Biochemist: The target is a DUF5004 domain-containing protein from Cytophagales, possibly just one domain of it: MKNLIRRGPLGFLMFFCLVFGSCTEEEIIVRQQPQSNSPIVGEWTVTSITQEEVQTTYEDDVLVYENIITGYAYDLDYNMKFNSDATLEYWGVYSYSTTFSWGTYTNENIEFDQVGKWLHEGDRLAISDPEVVGVYQIDKITETELEIRLEQVKKGSSDGRVSEVHSIHEMKLIKK

The starting nanobody, numbered sequentially along its chain, is: EVQLVESGGGLVQAGGSLRLSCVASGITEIRPYTAWYRQPPGNERDWVATILRDKLYYADSVKGRFTVSRDNAKNTLYLQMNSLEPEDTATYYCWDHDHVIWGQGTLVTVSS

Predicted starting complex, target first:
Amino acid sequence: MKNLIRRGPLGFLMFFCLVFGSCTEEEIIVRQQPQSNSPIVGEWTVTSITQEEVQTTYEDDVLVYENIITGYAYDLDYNMKFNSDATLEYWGVYSYSTTFSWGTYTNENIEFDQVGKWLHEGDRLAISDPEVVGVYQIDKITETELEIRLEQVKKGSSDGRVSEVHSIHEMKLIKK
Amino acid sequence: EVQLVESGGGLVQAGGSLRLSCVASGITEIRPYTAWYRQPPGNERDWVATILRDKLYYADSVKGRFTVSRDNAKNTLYLQMNSLEPEDTATYYCWDHDHVIWGQGTLVTVSS
Repeated sequence: MKNLIRRGPLGFLMFFCLVFGSCTEEEIIVRQQPQSNSPIVGEWTVTSITQEEVQTTYEDDVLVYENIITGYAYDLDYNMKFNSDATLEYWGVYSYSTTFSWGTYTNENIEFDQVGKWLHEGDRLAISDPEVVGVYQIDKITETELEIRLEQVKKGSSDGRVSEVHSIHEMKLIKK
Repeated sequence: EVQLVESGGGLVQAGGSLRLSCVASGITEIRPYTAWYRQPPGNERDWVATILRDKLYYADSVKGRFTVSRDNAKNTLYLQMNSLEPEDTATYYCWDHDHVIWGQGTLVTVSS
């Protein structure tokens, strides 16, 4: 059975926020600024997308809740074009598997075609689309390889309970 | 401060229905990831249902009997529980992923 679900700007960042529920709008505003000869300029194929999140809750220093969520993309035909004018085009199709402590769920043949913005600054890469912004650490960049990681830690407390959500999202790209 | 307050619990006979509410205060934006959990007496907290933006997920034990929904204008998460069984007896909690908080819980007791 073919899955034909299309939603507005359904891209990588939108899927990440849907699955893990936490893409805060960071203070960094990705502006439409020219990206001088950044080695990231060009068209890339995404070869790996992985996610991990650990949720914990303590009451009086006793662990009372833990949820480990992992995810990965497969059957990737995922393209990203980083333009020198700071616009980003990304499009394609992918499938995604997410494993929660209570089960594994797949979303197959997710089609997307979006336009966003990007900013490369030092060892960081900011990517935005109309609804979300992600600021990635660049772990590896060569003429042909790009590996980026988004790591977030969020904390909350209520009624003597202290909770934490620790999320890691990684992408590997190869230049076309 | 962000707070979640559950209500609507109580004593009900098997086969009956209840609707739980979880009212969020201190929130001004739509929350895409919220959930219901339950903790039976003397047991661990178990997942019941999740809303991820526009997707709904249910534990196998409640599929077809429970329905989760959200009213964004009221910042309220609902759990409609039908065809209740004694095994559904538990304290029910709501969870907000973006603020990393639990509600205080509301007790549901299903008698035979």

Structural biologist: All structures and outcomes here are computed predictions, not laboratory measurements.

Biochemist: What does p.Asp98Glu do in the binder's CDR3?

Structural biologist: Predicted binding is about the same, so the starting design remains the running best. Asp98 forms a salt bridge with target Lys154, which the longer glutamate only grazes. That bridge therefore seems dispensable.

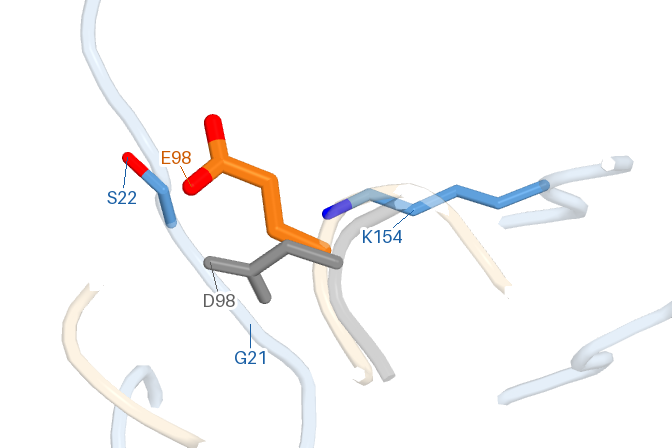
The p.Asp98Glu swap near target Lys154, with the old side chain gray, the new one orange and target residues blue. In every panel, a dashed line is a polar contact in that particular model; only those that persist from model to model count as bonds in the text.

Biochemist: And p.Tyr33Arg, in CDR1?

Structural biologist: It ranks worse. The tyrosine lies against target Phe20 and Gly21, whereas the arginine candidate cannot be placed reliably. A flexible, charged side chain probably suits this nonpolar patch less than a ring does.

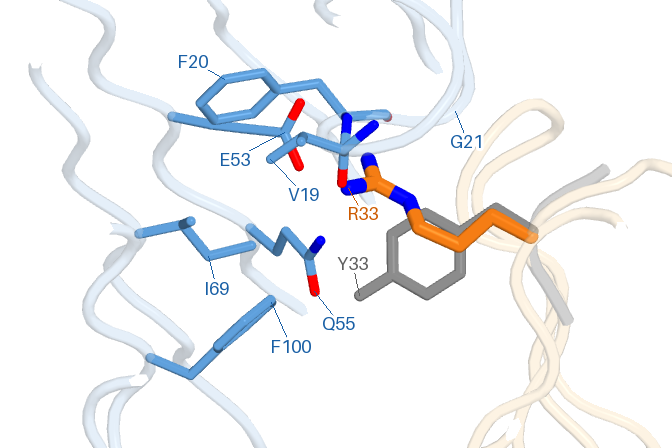
The p.Tyr33Arg variant laid onto the earlier pose, near target Phe20 and Gly21.

Biochemist: How about p.Tyr57Asn + p.Trp95Ser?

Structural biologist: This candidate is far less likely to bind, by the model. Tyr57 in CDR2 rests against target Tyr105, and Trp95 in CDR3 covers target Ser163 and Val165. With both rings replaced by small polar groups, no dependable pose emerges. Either loss could be responsible.

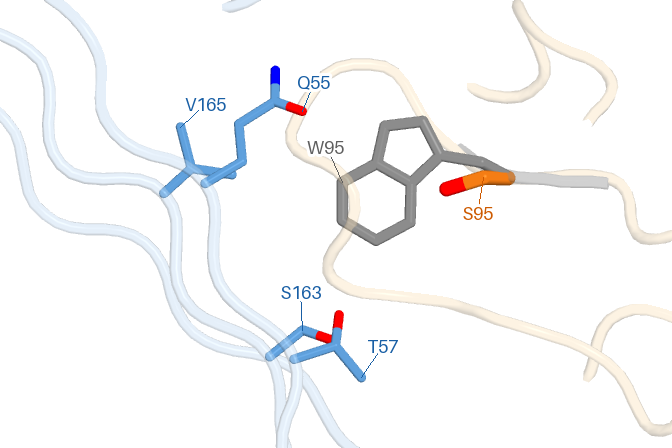
The p.Trp95Ser swap laid onto the earlier pose, near target Ser163 and Val165.

Biochemist: What happens with p.Glu29Asp + p.Arg53Tyr?

Structural biologist: The modelled interface improves, making this the running best. Neither acid at CDR1 position 29 makes lasting contact. In CDR2, Arg53 only brushes target Met14 and Glu131, while tyrosine settles against target Tyr105. The binder shifts, bringing its Tyr33 against target Phe100 and Trp102 and its Thr50 against that same tryptophan, though the Asp98 salt bridge goes. Aromatic packing plausibly explains the gain, but neither swap is tested alone.

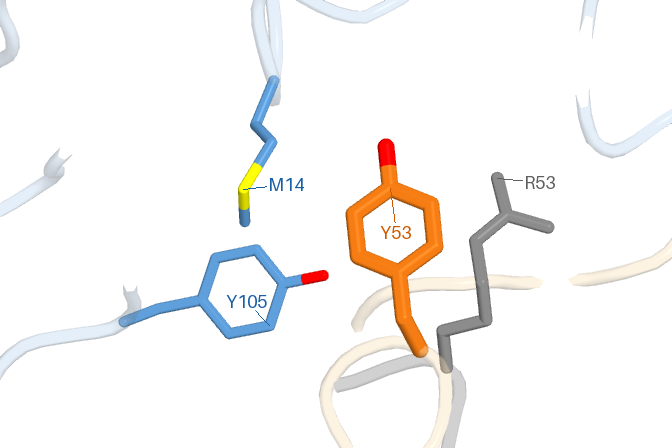
The p.Arg53Tyr swap near target Met14 and Tyr105, with the old binder laid onto the new pose.

Biochemist: What does p.Asp98Glu do in this background?

Structural biologist: The ranking is essentially unchanged, and Asp98 stays. Both residues make a backbone hydrogen bond with target Lys154, so side-chain length appears to matter little.

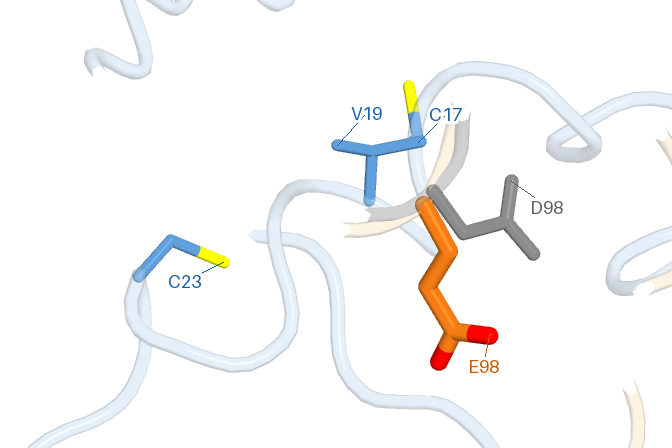
The p.Asp98Glu swap with target Cys17, Val19 and Cys23.

Biochemist: And p.Tyr33Lys + p.Tyr57Phe?

Structural biologist: Predicted binding is much weaker. Tyr33 nestles among target Phe15, Phe100 and Trp102; in a shifted pose, lysine instead touches target Val19 and hydrogen-bonds to its backbone. Phe57 loses the tyrosine's contact with target Trp102. Disengaging from the aromatic cluster is the likely cost, though the swaps cannot be separated.

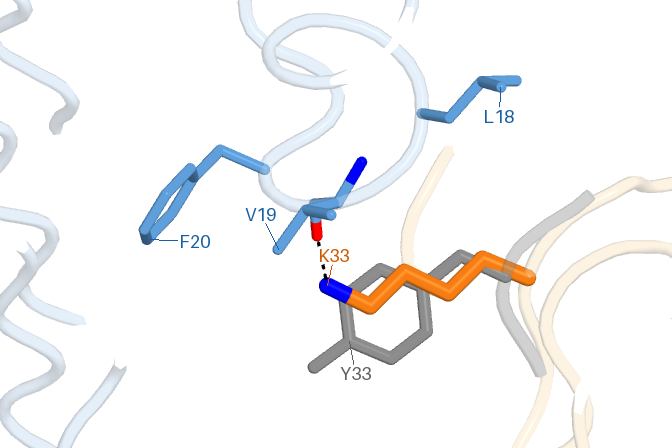
The p.Tyr33Lys swap near target Leu18, Val19 and Phe20, with the old binder laid onto the new pose.

Biochemist: What about p.Trp95Phe by itself?

Structural biologist: It ranks far worse. Trp95 only skims target Gln55 here, and phenylalanine meets target Tyr65 instead. Elsewhere, binder His97 loses its packing against target Glu53. The tryptophan's own contacts hardly explain such a drop; its bulk may support neighbouring residues.

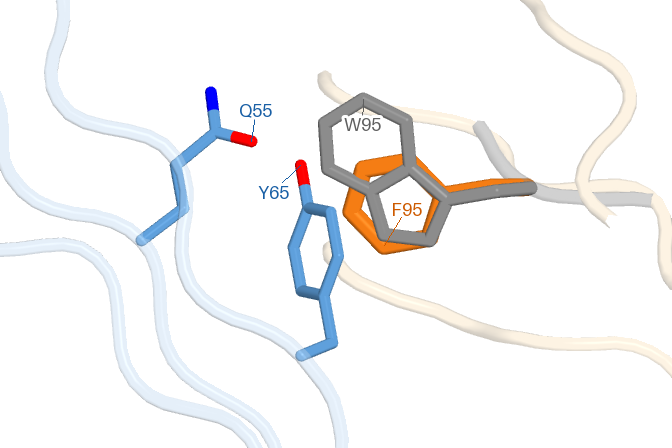
The p.Trp95Phe swap with target Gln55 and Tyr65.

Biochemist: How does p.Lys55Tyr + p.Val100Ile fare?

Structural biologist: The modelled interface deteriorates sharply. Lys55 in CDR2 lies along target Tyr105, while tyrosine goes to target Arg7 and Asn107. Val100 in CDR3 fits against the target strands at Lys154 to Gly156 and Ser163 to Val165, and isoleucine keeps all of that except Glu164. Binder Tyr33 and Thr50 also leave target Trp102, which may matter more.

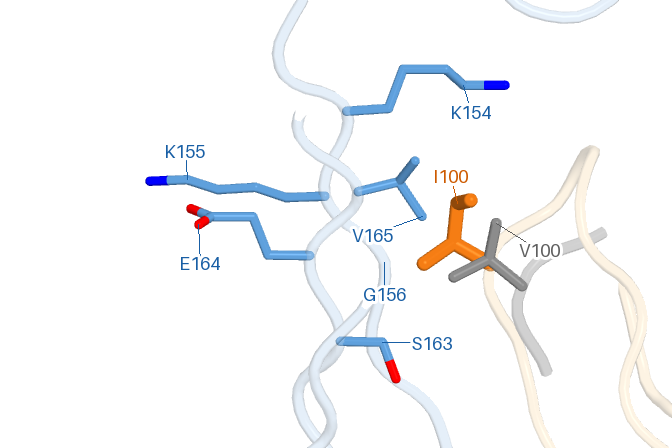
The p.Val100Ile swap beside target Lys154 to Gly156 and Ser163 to Val165.

Biochemist: And p.His97Asn + p.Asp98Asn, both in CDR3?

Structural biologist: Together they are predicted to impair binding. His97 both presses against and hydrogen-bonds to target Glu53. Asparagine keeps the bond and adds one to target Gln55, but loses the packing, while Asn98 retains the backbone bond to target Lys154. The binder moves, and its Tyr33 and Thr50 part from target Trp102. The extra hydrogen bond apparently does not compensate.

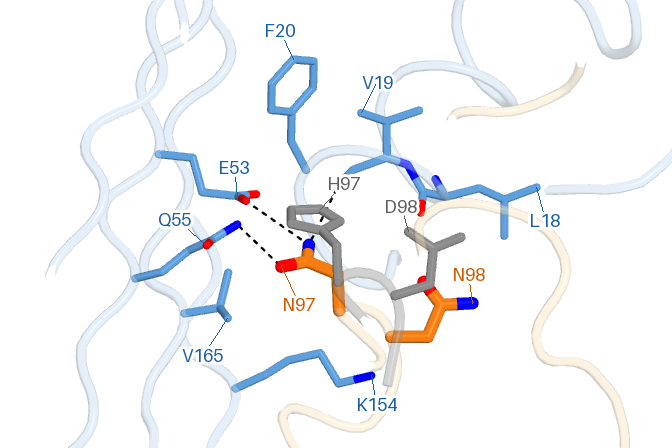
The p.His97Asn + p.Asp98Asn swaps near target Glu53, Gln55 and Lys154.

Biochemist: What does p.Ile30Val do in CDR1?

Structural biologist: Predicted binding is stronger, and this becomes the running best. Both side chains touch target Leu4, but with valine, binder Tyr53 reaches Leu4 too, and binder Trp95 and His97 regain target Val165. Trimming one carbon may let the loops seat more closely while preserving the hydrophobic contact.

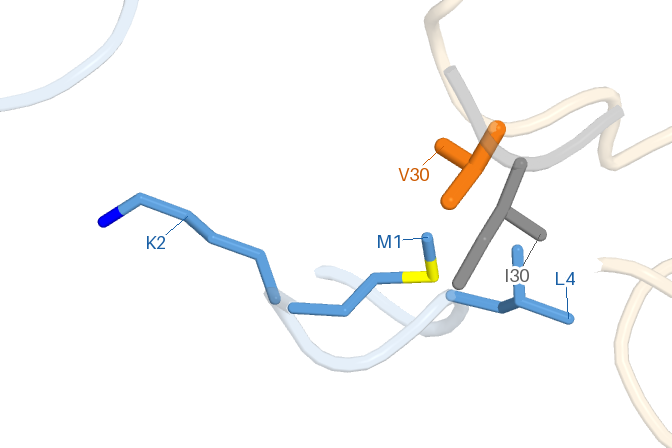
The p.Ile30Val swap beside target Met1, Lys2 and Leu4.

Biochemist: And p.Tyr53Phe?

Structural biologist: The candidate ranks worse. Tyr53 contacts target Leu4, Ile5 and Tyr105. Phenylalanine keeps Tyr105 but trades the other two for target Phe15 and Val19, and binder His97 loses target Phe15 and Val165. The hydroxyl may help position the ring, although no hydrogen bond is evident.

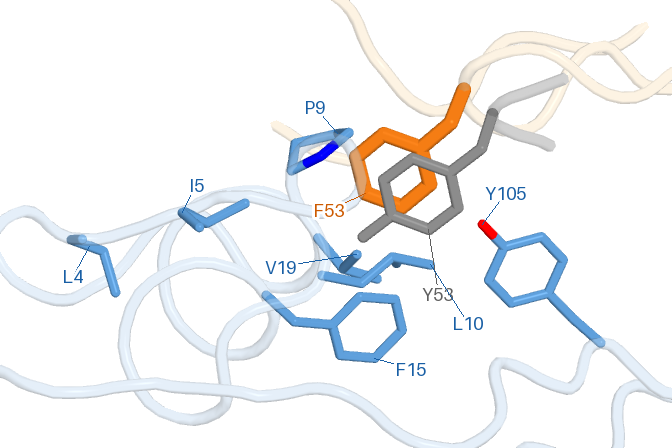
The p.Tyr53Phe swap among target Leu4, Ile5, Phe15, Val19 and Tyr105.

Biochemist: How about p.Thr50Lys, in CDR2?

Structural biologist: By the model, it is much less likely to bind. Threonine sits against target Trp102, and with lysine the placement becomes uncertain. A long, charged side chain probably fits poorly beside that ring.

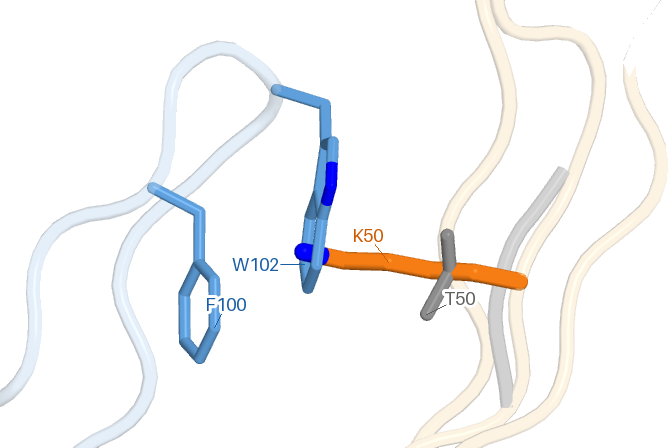
The p.Thr50Lys variant laid onto the earlier pose, beside target Phe100 and Trp102.

Biochemist: What comes of p.His97Met + p.Asp98Tyr?

Structural biologist: Predicted binding is far weaker. His97 touches target Phe15, Glu53 and Val165, hydrogen-bonding to the glutamate. Methionine meets target Phe15 and Gln55 but cannot make that bond. Asp98 is hardly engaged, whereas tyrosine adds backbone hydrogen bonds with target Met14 and Lys154. Binder Tyr37 also loses its bond to target Tyr65. The lost bonds may outweigh the new ones.

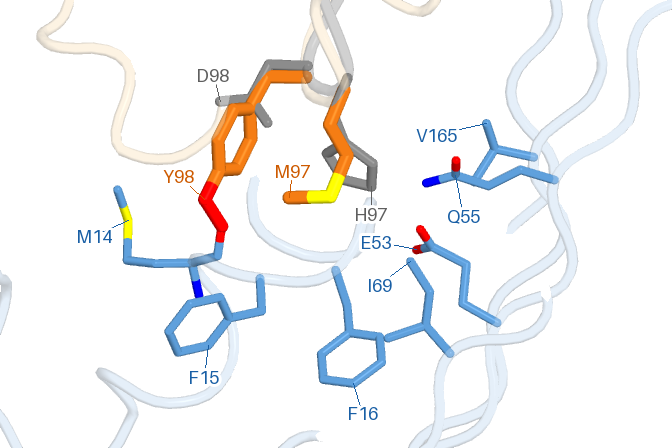
The p.His97Met + p.Asp98Tyr swaps near target Met14, Phe15, Glu53 and Gln55.

Biochemist: And p.Arg31His + p.Ile101Phe?

Structural biologist: This candidate ranks much worse. Neither residue at CDR1 position 31 engages the target consistently. In CDR3, Ile101 touches target Ser158, while phenylalanine moves to target Gly156 and Ser157. Binder Trp95 and Val100 lose their packing against target Ser163, though new hydrogen bonds appear. The ring may unseat CDR3, but an indirect effect of His31 remains possible.

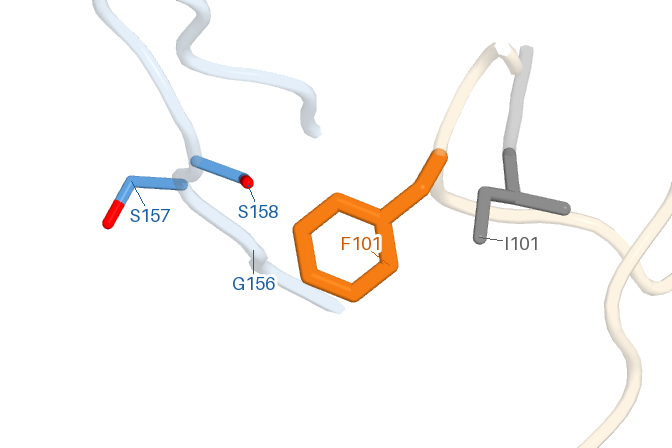
The p.Ile101Phe swap beside target Gly156, Ser157 and Ser158.

Biochemist: What does p.Val30Thr do?

Structural biologist: The modelled interface deteriorates. Threonine is about valine's size but does not keep its contact with target Leu4, and binder Leu52 and Tyr53 both lose target Tyr105. A hydroxyl in place of a methyl seems a poor partner for leucine.

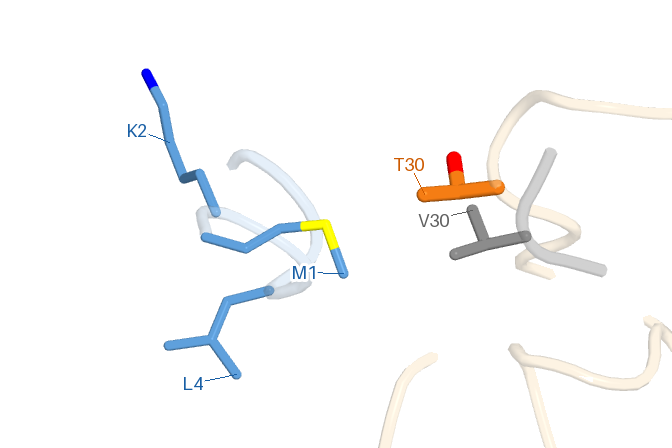
The p.Val30Thr swap near target Met1, Lys2 and Leu4.

Biochemist: And p.Val30Thr + p.Tyr53Arg?

Structural biologist: The pair is predicted to impair binding severely. Thr30 again misses target Leu4, and arginine gives up target Leu4, Ile5 and Tyr105 for Leu18. The pose shifts, pulling binder Tyr33 and Thr50 off target Trp102. The drop exceeds that with threonine alone, suggesting that the ring at 53 helps anchor the binder.

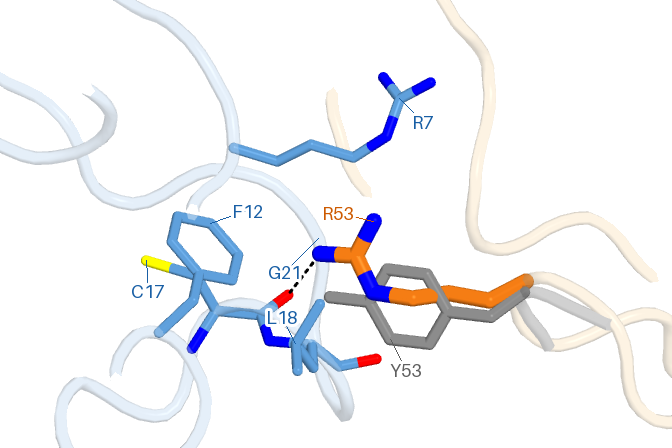
The p.Tyr53Arg swap near target Arg7, Phe12 and Leu18, with the old binder laid onto the new pose.

Biochemist: What about p.Thr50Phe + p.Tyr57Ile?

Structural biologist: It ranks far worse. Phe50 reaches target Phe100 as well as Trp102, but isoleucine exchanges Tyr57's contact with target Trp102 and hydrogen bond to the target Thr104 backbone for a contact with target Tyr105. The binder shifts, its Tyr33 leaving target Phe100 and Trp102 and its Val30 leaving target Leu4. Phe50 may displace Tyr33, though either swap could contribute.

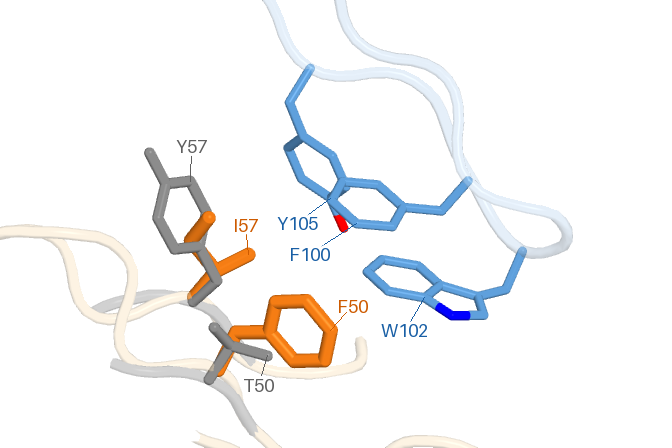
The p.Thr50Phe + p.Tyr57Ile swaps near target Phe100, Trp102 and Tyr105, with the old binder laid onto the new pose.

Biochemist: Which design is best overall?

Structural biologist: The one carrying p.Glu29Asp + p.Ile30Val + p.Arg53Tyr. It ranks far better than the start, with moderate confidence in its predicted interface: EVQLVESGGGLVQAGGSLRLSCVASGITDVRPYTAWYRQPPGNERDWVATILYDKLYYADSVKGRFTVSRDNAKNTLYLQMNSLEPEDTATYYCWDHDHVIWGQGTLVTVSS

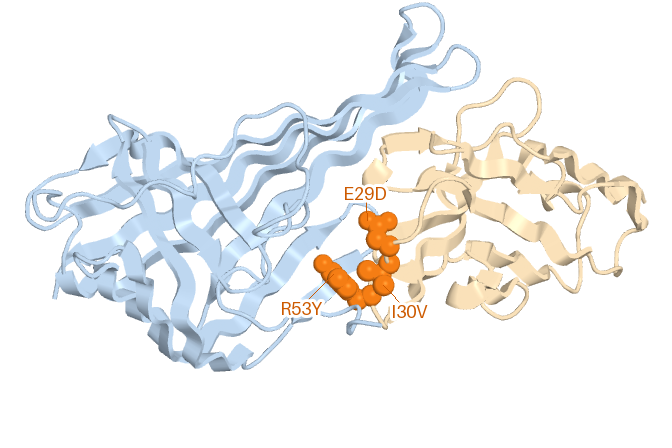
The final complex, with the target pale blue, the binder pale orange and the changed side chains as orange spheres.

Biochemist: So what does this target want from a binder?

Structural biologist: The predictions favor close packing around target Phe100, Trp102 and Tyr105, supplied by binder tyrosines at 33, 53 and 57, a compact Thr50, and Leu52. Beside target Leu4, they prefer a small hydrophobic valine at binder position 30.

Along the target's strands, they favor keeping the binder's bulky Trp95, His97 bonded to target Glu53, and aliphatic Val100 and Ile101, although those last three change only in combinations. In the framework, binder Tyr37 hydrogen-bonds to target Tyr65, and binder Trp102 to target Thr57. Binder position 98 accepts either acid.

They argue against long, positively charged side chains at binder positions 33, 50 and 53, a polar residue at 30, and phenylalanine at 53 or 95. New contacts elsewhere do not appear to make up for loosening the hold on the target's aromatic cluster.